# Designing a minibinder against 50S ribosomal protein L3 glutamine methyltransferase

The target is the 50S ribosomal protein L3 glutamine methyltransferase from Mycobacteriales.

Target sequence: MTTAEFDSVRSLARVHADPGVYEPQEDSLLLCDVAADSGLVPGARVLDMCTGSGAVAITAALLGAREVVAFDISPRAVACAQRNARSVGVDVDVRLGSFSEAAELEPFDILLCNPPYVPSETAPTGMGLHRAWDAGEDGRVVLDPLCTRGAELLAPGGVLLVVHSEFSGPQRTREMLNTHGFGASEAGCRTIDFGPVMTARAEWLEAKGVLESGRRTEELVVLRGDKR

Starting binder sequence: MKDEDLSLEELKNELLQQLDILLRNYPDPEQAFGQVVNYMKEFVPDEKYDELFEFIFDHFREYLRKEGYSEEEIEEMYRKFSR

The predicted pose of the binder on its target:
Amino acid sequence: MTTAEFDSVRSLARVHADPGVYEPQEDSLLLCDVAADSGLVPGARVLDMCTGSGAVAITAALLGAREVVAFDISPRAVACAQRNARSVGVDVDVRLGSFSEAAELEPFDILLCNPPYVPSETAPTGMGLHRAWDAGEDGRVVLDPLCTRGAELLAPGGVLLVVHSEFSGPQRTREMLNTHGFGASEAGCRTIDFGPVMTARAEWLEAKGVLESGRRTEELVVLRGDKR
Amino acid sequence: MKDEDLSLEELKNELLQQLDILLRNYPDPEQAFGQVVNYMKEFVPDEKYDELFEFIFDHFREYLRKEGYSEEEIEEMYRKFSR
Repeated sequence: MTTAEFDSVRSLARVHADPGVYEPQEDSLLLCDVAADSGLVPGARVLDMCTGSGAVAITAALLGAREVVAFDISPRAVACAQRNARSVGVDVDVRLGSFSEAAELEPFDILLCNPPYVPSETAPTGMGLHRAWDAGEDGRVVLDPLCTRGAELLAPGGVLLVVHSEFSGPQRTREMLNTHGFGASEAGCRTIDFGPVMTARAEWLEAKGVLESGRRTEELVVLRGDKR
Repeated sequence: MKDEDLSLEELKNELLQQLDILLRNYPDPEQAFGQVVNYMKEFVPDEKYDELFEFIFDHFREYLRKEGYSEEEIEEMYRKFSR
């Protein structure tokens, strides 16, 4: 096994995001490293949800996946990922859609997801005393359906790998996976310095009591679900 | 990043496609629309934002009417998502 740092950095350096498409960053890198280290990708039928620029999907192809299908709801992301796959010289089937569209296909061996992390200041939509995951709780509108619907996208014995921040509720992700047909575990983590977006939000997070005063690092986590 | 910005018409078409997919994938239309708003906040330039918001909310409003929402409920959603 090569060092994960070496292989994934080279893979991601070959992928370029168009305007309006998520740039591959530390979360993409961590997910790719965990997928590589798992030994599960060679020969597998792989699904990449929320593919963005195609970075994760392209990495899966380079790791020797038998077949890679990638989805995004953004037409720009689909076009970007298709171009990146051609430029890298790998075969990735990039499609416009989400969970319902992926569910129309034959099940996959591995589901990879780097969900978009988009903070929302939209007023809460849920009822008062319930739910950490109503519209006012950023980062979970994709994570929650991934957890509840992910098993239907996988063949028996299939594996889900999802990356997100400590601020998006890793314990909640683990709990939802466990109750929706998976055995959940932590497959990797990495502490990173804040980028510009998180730096801009740091005082807000401190005021909410979820970020220790003065801390400018966050932990990224990859959660693994083994379909039962 | 070295690329041409999408025209206003191209952005309108993209938002419509995103909303259509999200409405098919999320039983709660408010969660579907909220994701479109999150995308707009991150990727749509400020000078185009208000026009695009009015455009895409008008489309969402017609969807909500077909789904049986009252004008009062629809206006409440408008206030929630407008900046």

All structures and effects on binding described here are computed, and none has been measured in an experiment.

## Helix 1 and the N-terminal loop

Were the binder to change glutamine 18 to tryptophan, how would it fare against the starting design?

Likely far worse. In helix 1, Gln18 only grazes target Ile73, Ser74 and Pro75. Trp18 hydrogen bonds to the Ile73 backbone and rests against target Pro75 and Leu96, but the binder adopts a different pose, suggesting that the rigid ring does not fit the original one. The starting design remains the current lead.

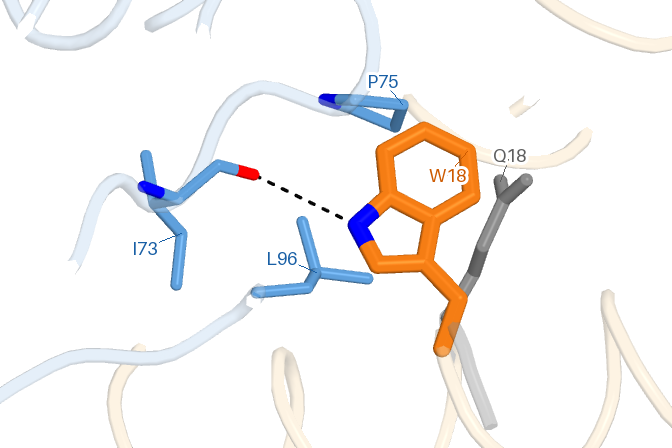
Glutamine 18 to tryptophan near target Ile73, Pro75 and Leu96, with the old binder laid onto the new pose, the old side chain gray, the new one orange and target residues blue. Each close-up shows one of several predicted models, with close polar atoms joined by dashes; only those that persist from model to model count as bonds in the text.

Would one anticipate weaker predicted binding from glutamine 17 to leucine?

Yes, binding is predicted to be much weaker. Gln17 of helix 1 lies against target Pro75, whereas Leu17 meets target Leu96. The pose shifts, and new polar contacts form elsewhere, but binder Tyr26 loses its hydrogen bond to the backbone of target Val141 and its contact with target Pro145. Binder Gln35 also leaves Val141. These losses may outweigh the gains.

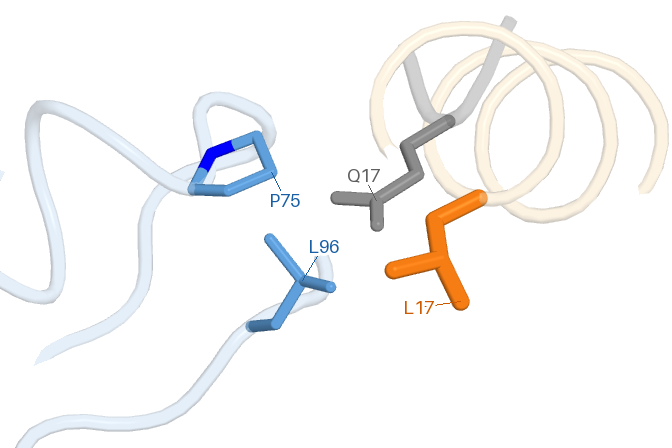
Glutamine 17 to leucine, with target Pro75 and Leu96.

Does leucine 6 to valine reduce predicted binding?

No, it increases it, and this variant becomes the current lead. Both side chains sit in the N-terminal loop against target Arg76, while binder Tyr39 loses its hydrogen bond to that arginine. The contacts do not explain the gain.

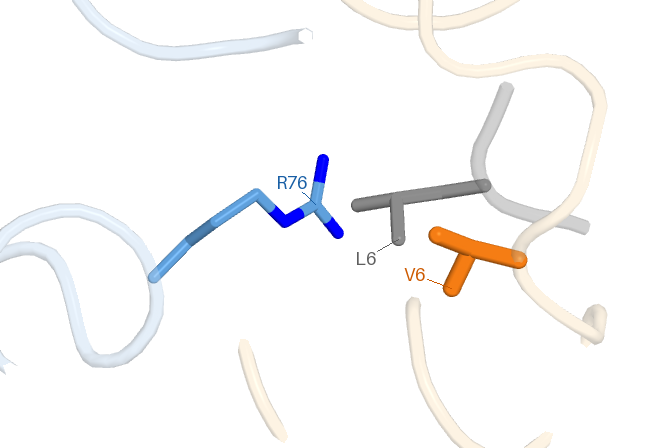
Leucine 6 to valine, with target Arg76.

How would the current lead fare with methionine 1 changed to serine?

Likely far worse, so Met1 stays. At the tip of the loop, it lies against target Pro19; with serine, the binder cannot be placed reliably on the target. A small polar side chain may be a poor substitute for a long nonpolar one against a proline ring.

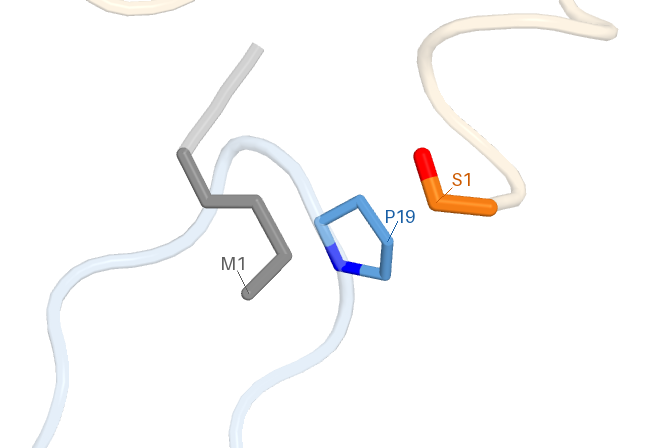
Methionine 1 to serine near target Pro19, with the variant laid onto the earlier design's pose.

## Helix 2 and its neighboring helices

Would one anticipate weaker predicted binding from combining leucine 22 to phenylalanine, tyrosine 39 to glutamine, phenylalanine 43 to tyrosine and phenylalanine 81 to proline?

Yes, binding is expected to be much weaker, and the set is dropped. Binder position 22 stays against target Ile73. In helix 2, position 39 exchanges faint contact with target Gly20 and Ser74 for faint contact with Ile73, while position 43 keeps Gly20 and trades target Val21 for Arg76. Binder Pro81 gains contact with target Thr125. The pose shifts, and binder Tyr26 loses its hydrogen bond to target Val141. Proline may strain helix 4, but this step isolates no single cause.

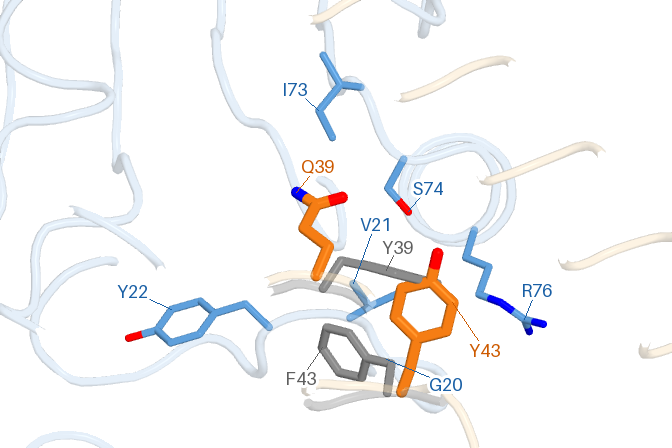
Phenylalanine 43 to tyrosine and tyrosine 39 to glutamine, with target Gly20, Val21, Ile73 and Arg76.

Does lysine 41 to aspartate reduce modeled binding?

No, it increases it, and Asp41 joins Val6 in the current lead. Lys41 of helix 2 just brushes target Trp133, and Asp41 has no lasting target contact. A negative charge might sit better near target Arg131, though no direct contact accounts for the improvement.

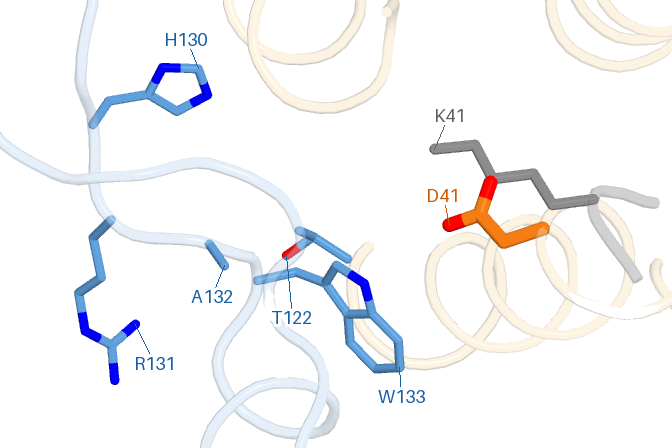
Lysine 41 to aspartate, with target His130, Arg131 and Trp133.

Were the binder to change glutamate 42 to serine, how would it compare with the current lead?

Likely far worse. Glu42 of helix 2 only skims target Tyr22, and Ser42 finds no regular partner. The pose shifts, adding contacts that include hydrogen bonds to target Ile73 and Ser100. However, binder Asp3, Gln17 and Gln18 lose their packing against target Pro19, Pro75 and Ser74, respectively. The cost may lie in that wider rearrangement.

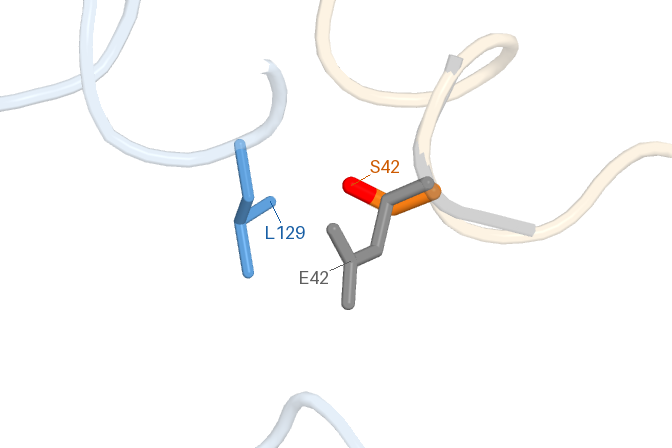
Glutamate 42 to serine near target Leu129, with the old binder laid onto the new pose.

Would one anticipate weaker predicted binding from arginine 79 to asparagine?

No, binding is predicted to be comparable, and the current lead stands. Neither side chain at this helix 4 position keeps in contact with the target, which probably explains the indifference.

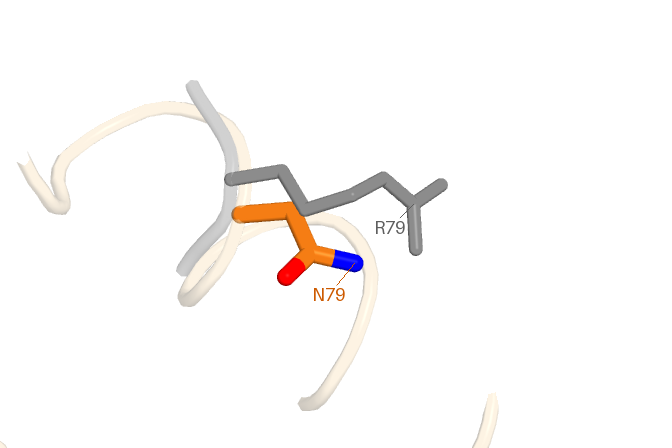
Arginine 79 to asparagine, with no target residue close enough to draw.

Does asparagine 38 to glycine reduce predicted binding?

Yes, it reduces it sharply. Asn38 of helix 2 rests against target Trp133, whereas Gly38 only grazes target Arg131, Ala132 and Trp133. As the pose shifts, binder Arg24 gains a backbone hydrogen bond to target Ser100, but binder Asp3 loses target Pro19 and Arg76, and binder Gln17 loses target Pro75. In this sequence, removing the side chain seems to unsettle distant contacts.

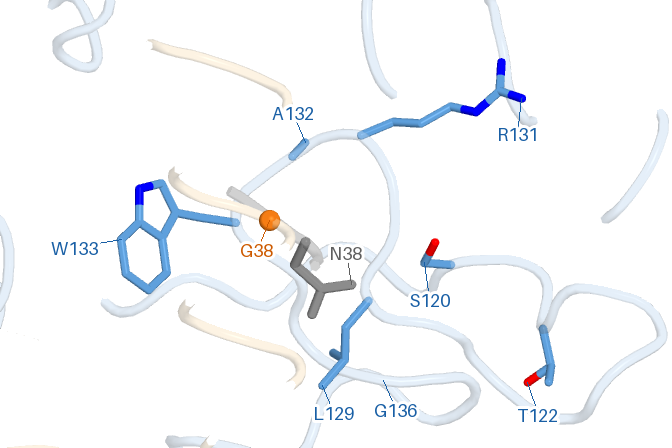
Asparagine 38 to glycine, with target Arg131, Ala132 and Trp133.

## The target surface around Ile73 and Ser100

How would the binder fare with glutamine 18 to methionine, asparagine 38 to glycine, tyrosine 39 to glutamine and glutamate 42 to serine together?

Likely better, and all four enter the current lead. Binder Gln18 lies against target Ser74, while Met18 spreads across Ile73, Ser74 and Pro75. Position 39 trades a hydrogen bond to the backbone of target Gly20 for packing against Ile73, and binder Gly38 and Ser42 make only glancing contacts. Elsewhere, binder Phe43 moves from target Gly20 and Val21 to Arg76, and binder Tyr26 loses its hydrogen bond to target Val141.

Flexible, nonpolar methionine plausibly follows this largely hydrophobic patch better than tryptophan does, but no replacement can take sole credit. Gly38 and Ser42 are each strongly unfavorable alone, so their predicted effects need to be read in the context of the whole sequence.

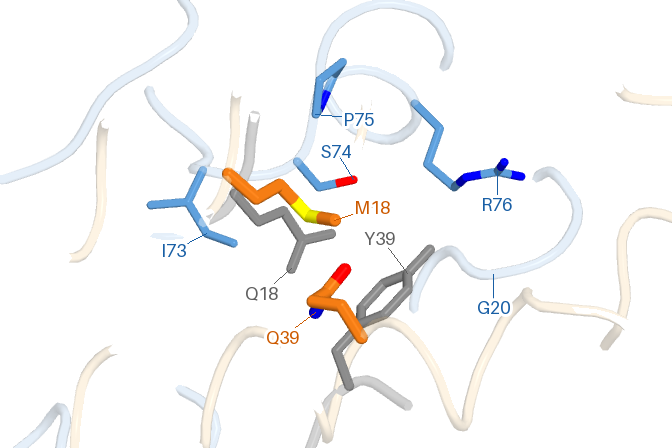
Glutamine 18 to methionine and tyrosine 39 to glutamine, with target Gly20, Ile73, Ser74 and Pro75.

Would one expect asparagine 25 to histidine to weaken predicted binding?

Yes, binding is predicted to be much weaker. At the end of helix 1, Asn25 lies against target Ser98 and hydrogen bonds to the backbone of target Phe99 and Ser100, as well as to the Ser100 and Glu101 side chains. The histidine variant has no dependable pose. A compact amide both donates and accepts hydrogen bonds, and the larger ring probably cannot match its geometry.

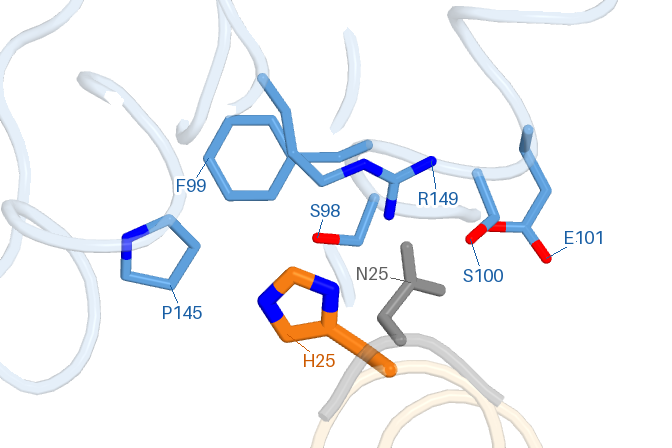
Asparagine 25 to histidine, with target Ser98, Phe99, Ser100 and Glu101.

## The target surface around Trp133 and Val141

Does glycine 38 to methionine reduce computed binding?

No, it holds about level, and Gly38 stays. Glycine brushes target Ala132 and Asp134, whereas Met38 settles against target Pro116 and Asp134. Binder Asp41 also gains a salt bridge to target Arg131. Added contacts evidently need not improve the prediction.

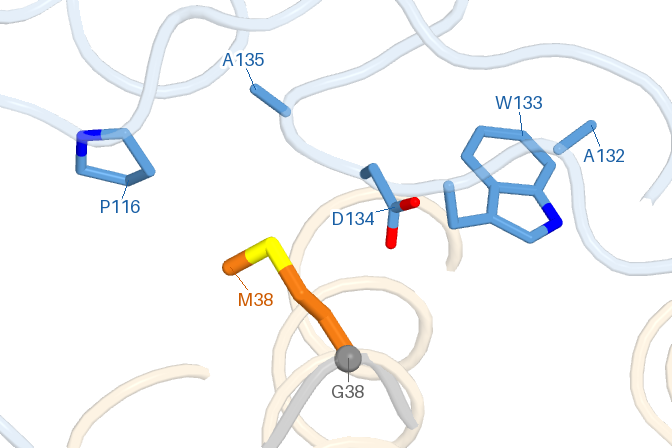
Glycine 38 to methionine, with target Pro116, Ala132 and Asp134.

Were the binder to change phenylalanine 81 to methionine, how would it fare?

Likely on par with the current lead, which keeps Phe81. Both side chains reach from helix 4 to target Trp133, suggesting that this contact needs no aromatic ring from the binder.

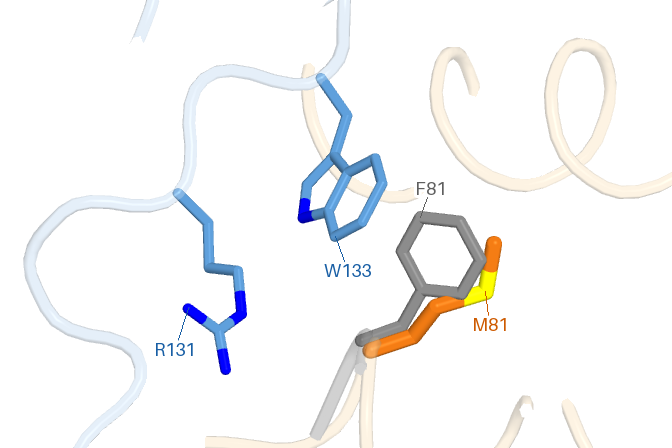
Phenylalanine 81 to methionine, with target Arg131 and Trp133.

Would one anticipate weaker predicted binding from combining glutamate 14 to valine, glutamine 35 to isoleucine, serine 42 to leucine and arginine 83 to methionine?

Yes, binding is predicted to be far weaker, and none of the four is kept. In helix 1, Val14 touches target Pro75 and Arg76 but cannot form the salt bridge that Glu14 makes with Arg76. Binder position 35 still meets target Val141, position 42 still grazes target Gly20, and position 83 remains without a steady partner. The lost charge pair is a plausible cause, though it is not tested alone.

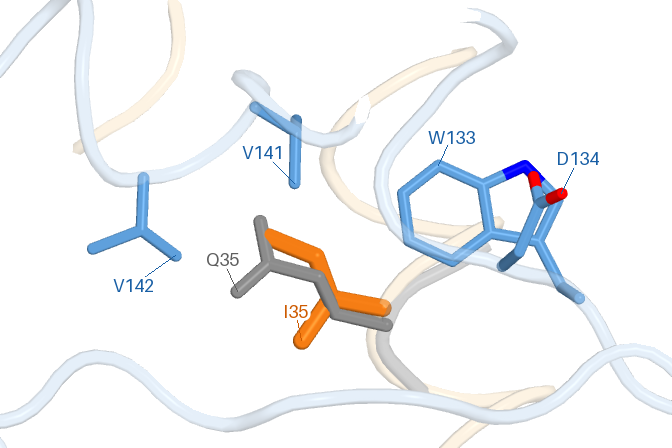
Glutamine 35 to isoleucine, with target Trp133, Asp134, Val141 and Val142.

Does glutamine 35 to tyrosine reduce predicted binding?

Yes, it reduces it, so Gln35 stays. This helix 2 glutamine rests against target Val141, whereas Tyr35 meets target Ile73, Asp134 and Val142. The ring may be too bulky for the place beside Val141, and its new contacts apparently do not compensate.

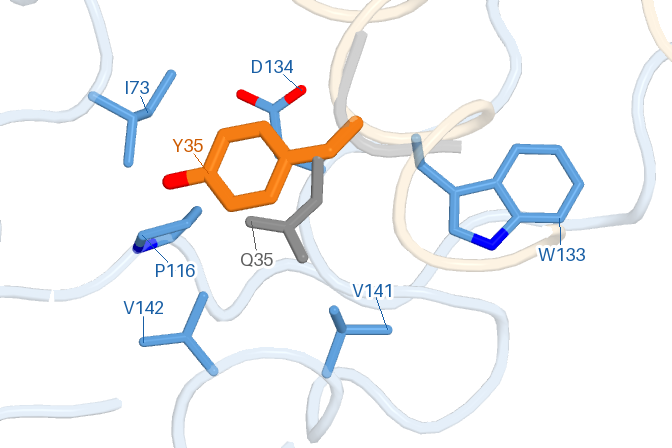
Glutamine 35 to tyrosine, with target Ile73, Asp134, Val141 and Val142.

## The interface as a whole

Which design comes out best?

It carries leucine 6 to valine, glutamine 18 to methionine, asparagine 38 to glycine, tyrosine 39 to glutamine, lysine 41 to aspartate and glutamate 42 to serine. It is predicted to bind far better than the starting design, and its interface is modeled with confidence.

Final binder sequence: MKDEDVSLEELKNELLQMLDILLRNYPDPEQAFGQVVGQMDSFVPDEKYDELFEFIFDHFREYLRKEGYSEEEIEEMYRKFSR

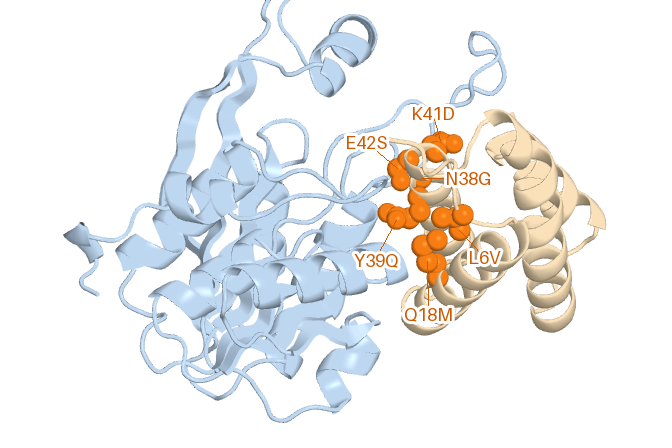
The final complex, with the target pale blue, the binder pale orange and side chains that differ from the start as orange spheres.

What does this target want from a binder?

The predictions favor a helix 1 with nonpolar Met18, Ile21 and Leu22 around target Ile73, and Gln17 against target Pro75 and Leu96. Polar contacts flank this patch: binder Asn25 hydrogen bonds along target Phe99 to Glu101, binder Arg24 pairs with Glu101, and acidic binder Asp3 and Glu14 pair with target Arg76.

Further out, they favor binder Met1 against target Pro19, binder Tyr26 and Gln35 against target Val141, and phenylalanine or methionine at binder position 81 against target Trp133. Binder Val6 and Asp41 each help, while Met18, Gly38, Gln39 and Ser42 are supported only as a group.

The predictions disfavor large rings at binder positions 18 and 35, histidine at 25, leucine at 17, serine at 1, and Gly38 or Ser42 introduced alone. Every step that visibly moves the binder's pose lowers predicted binding, even when it creates new contacts.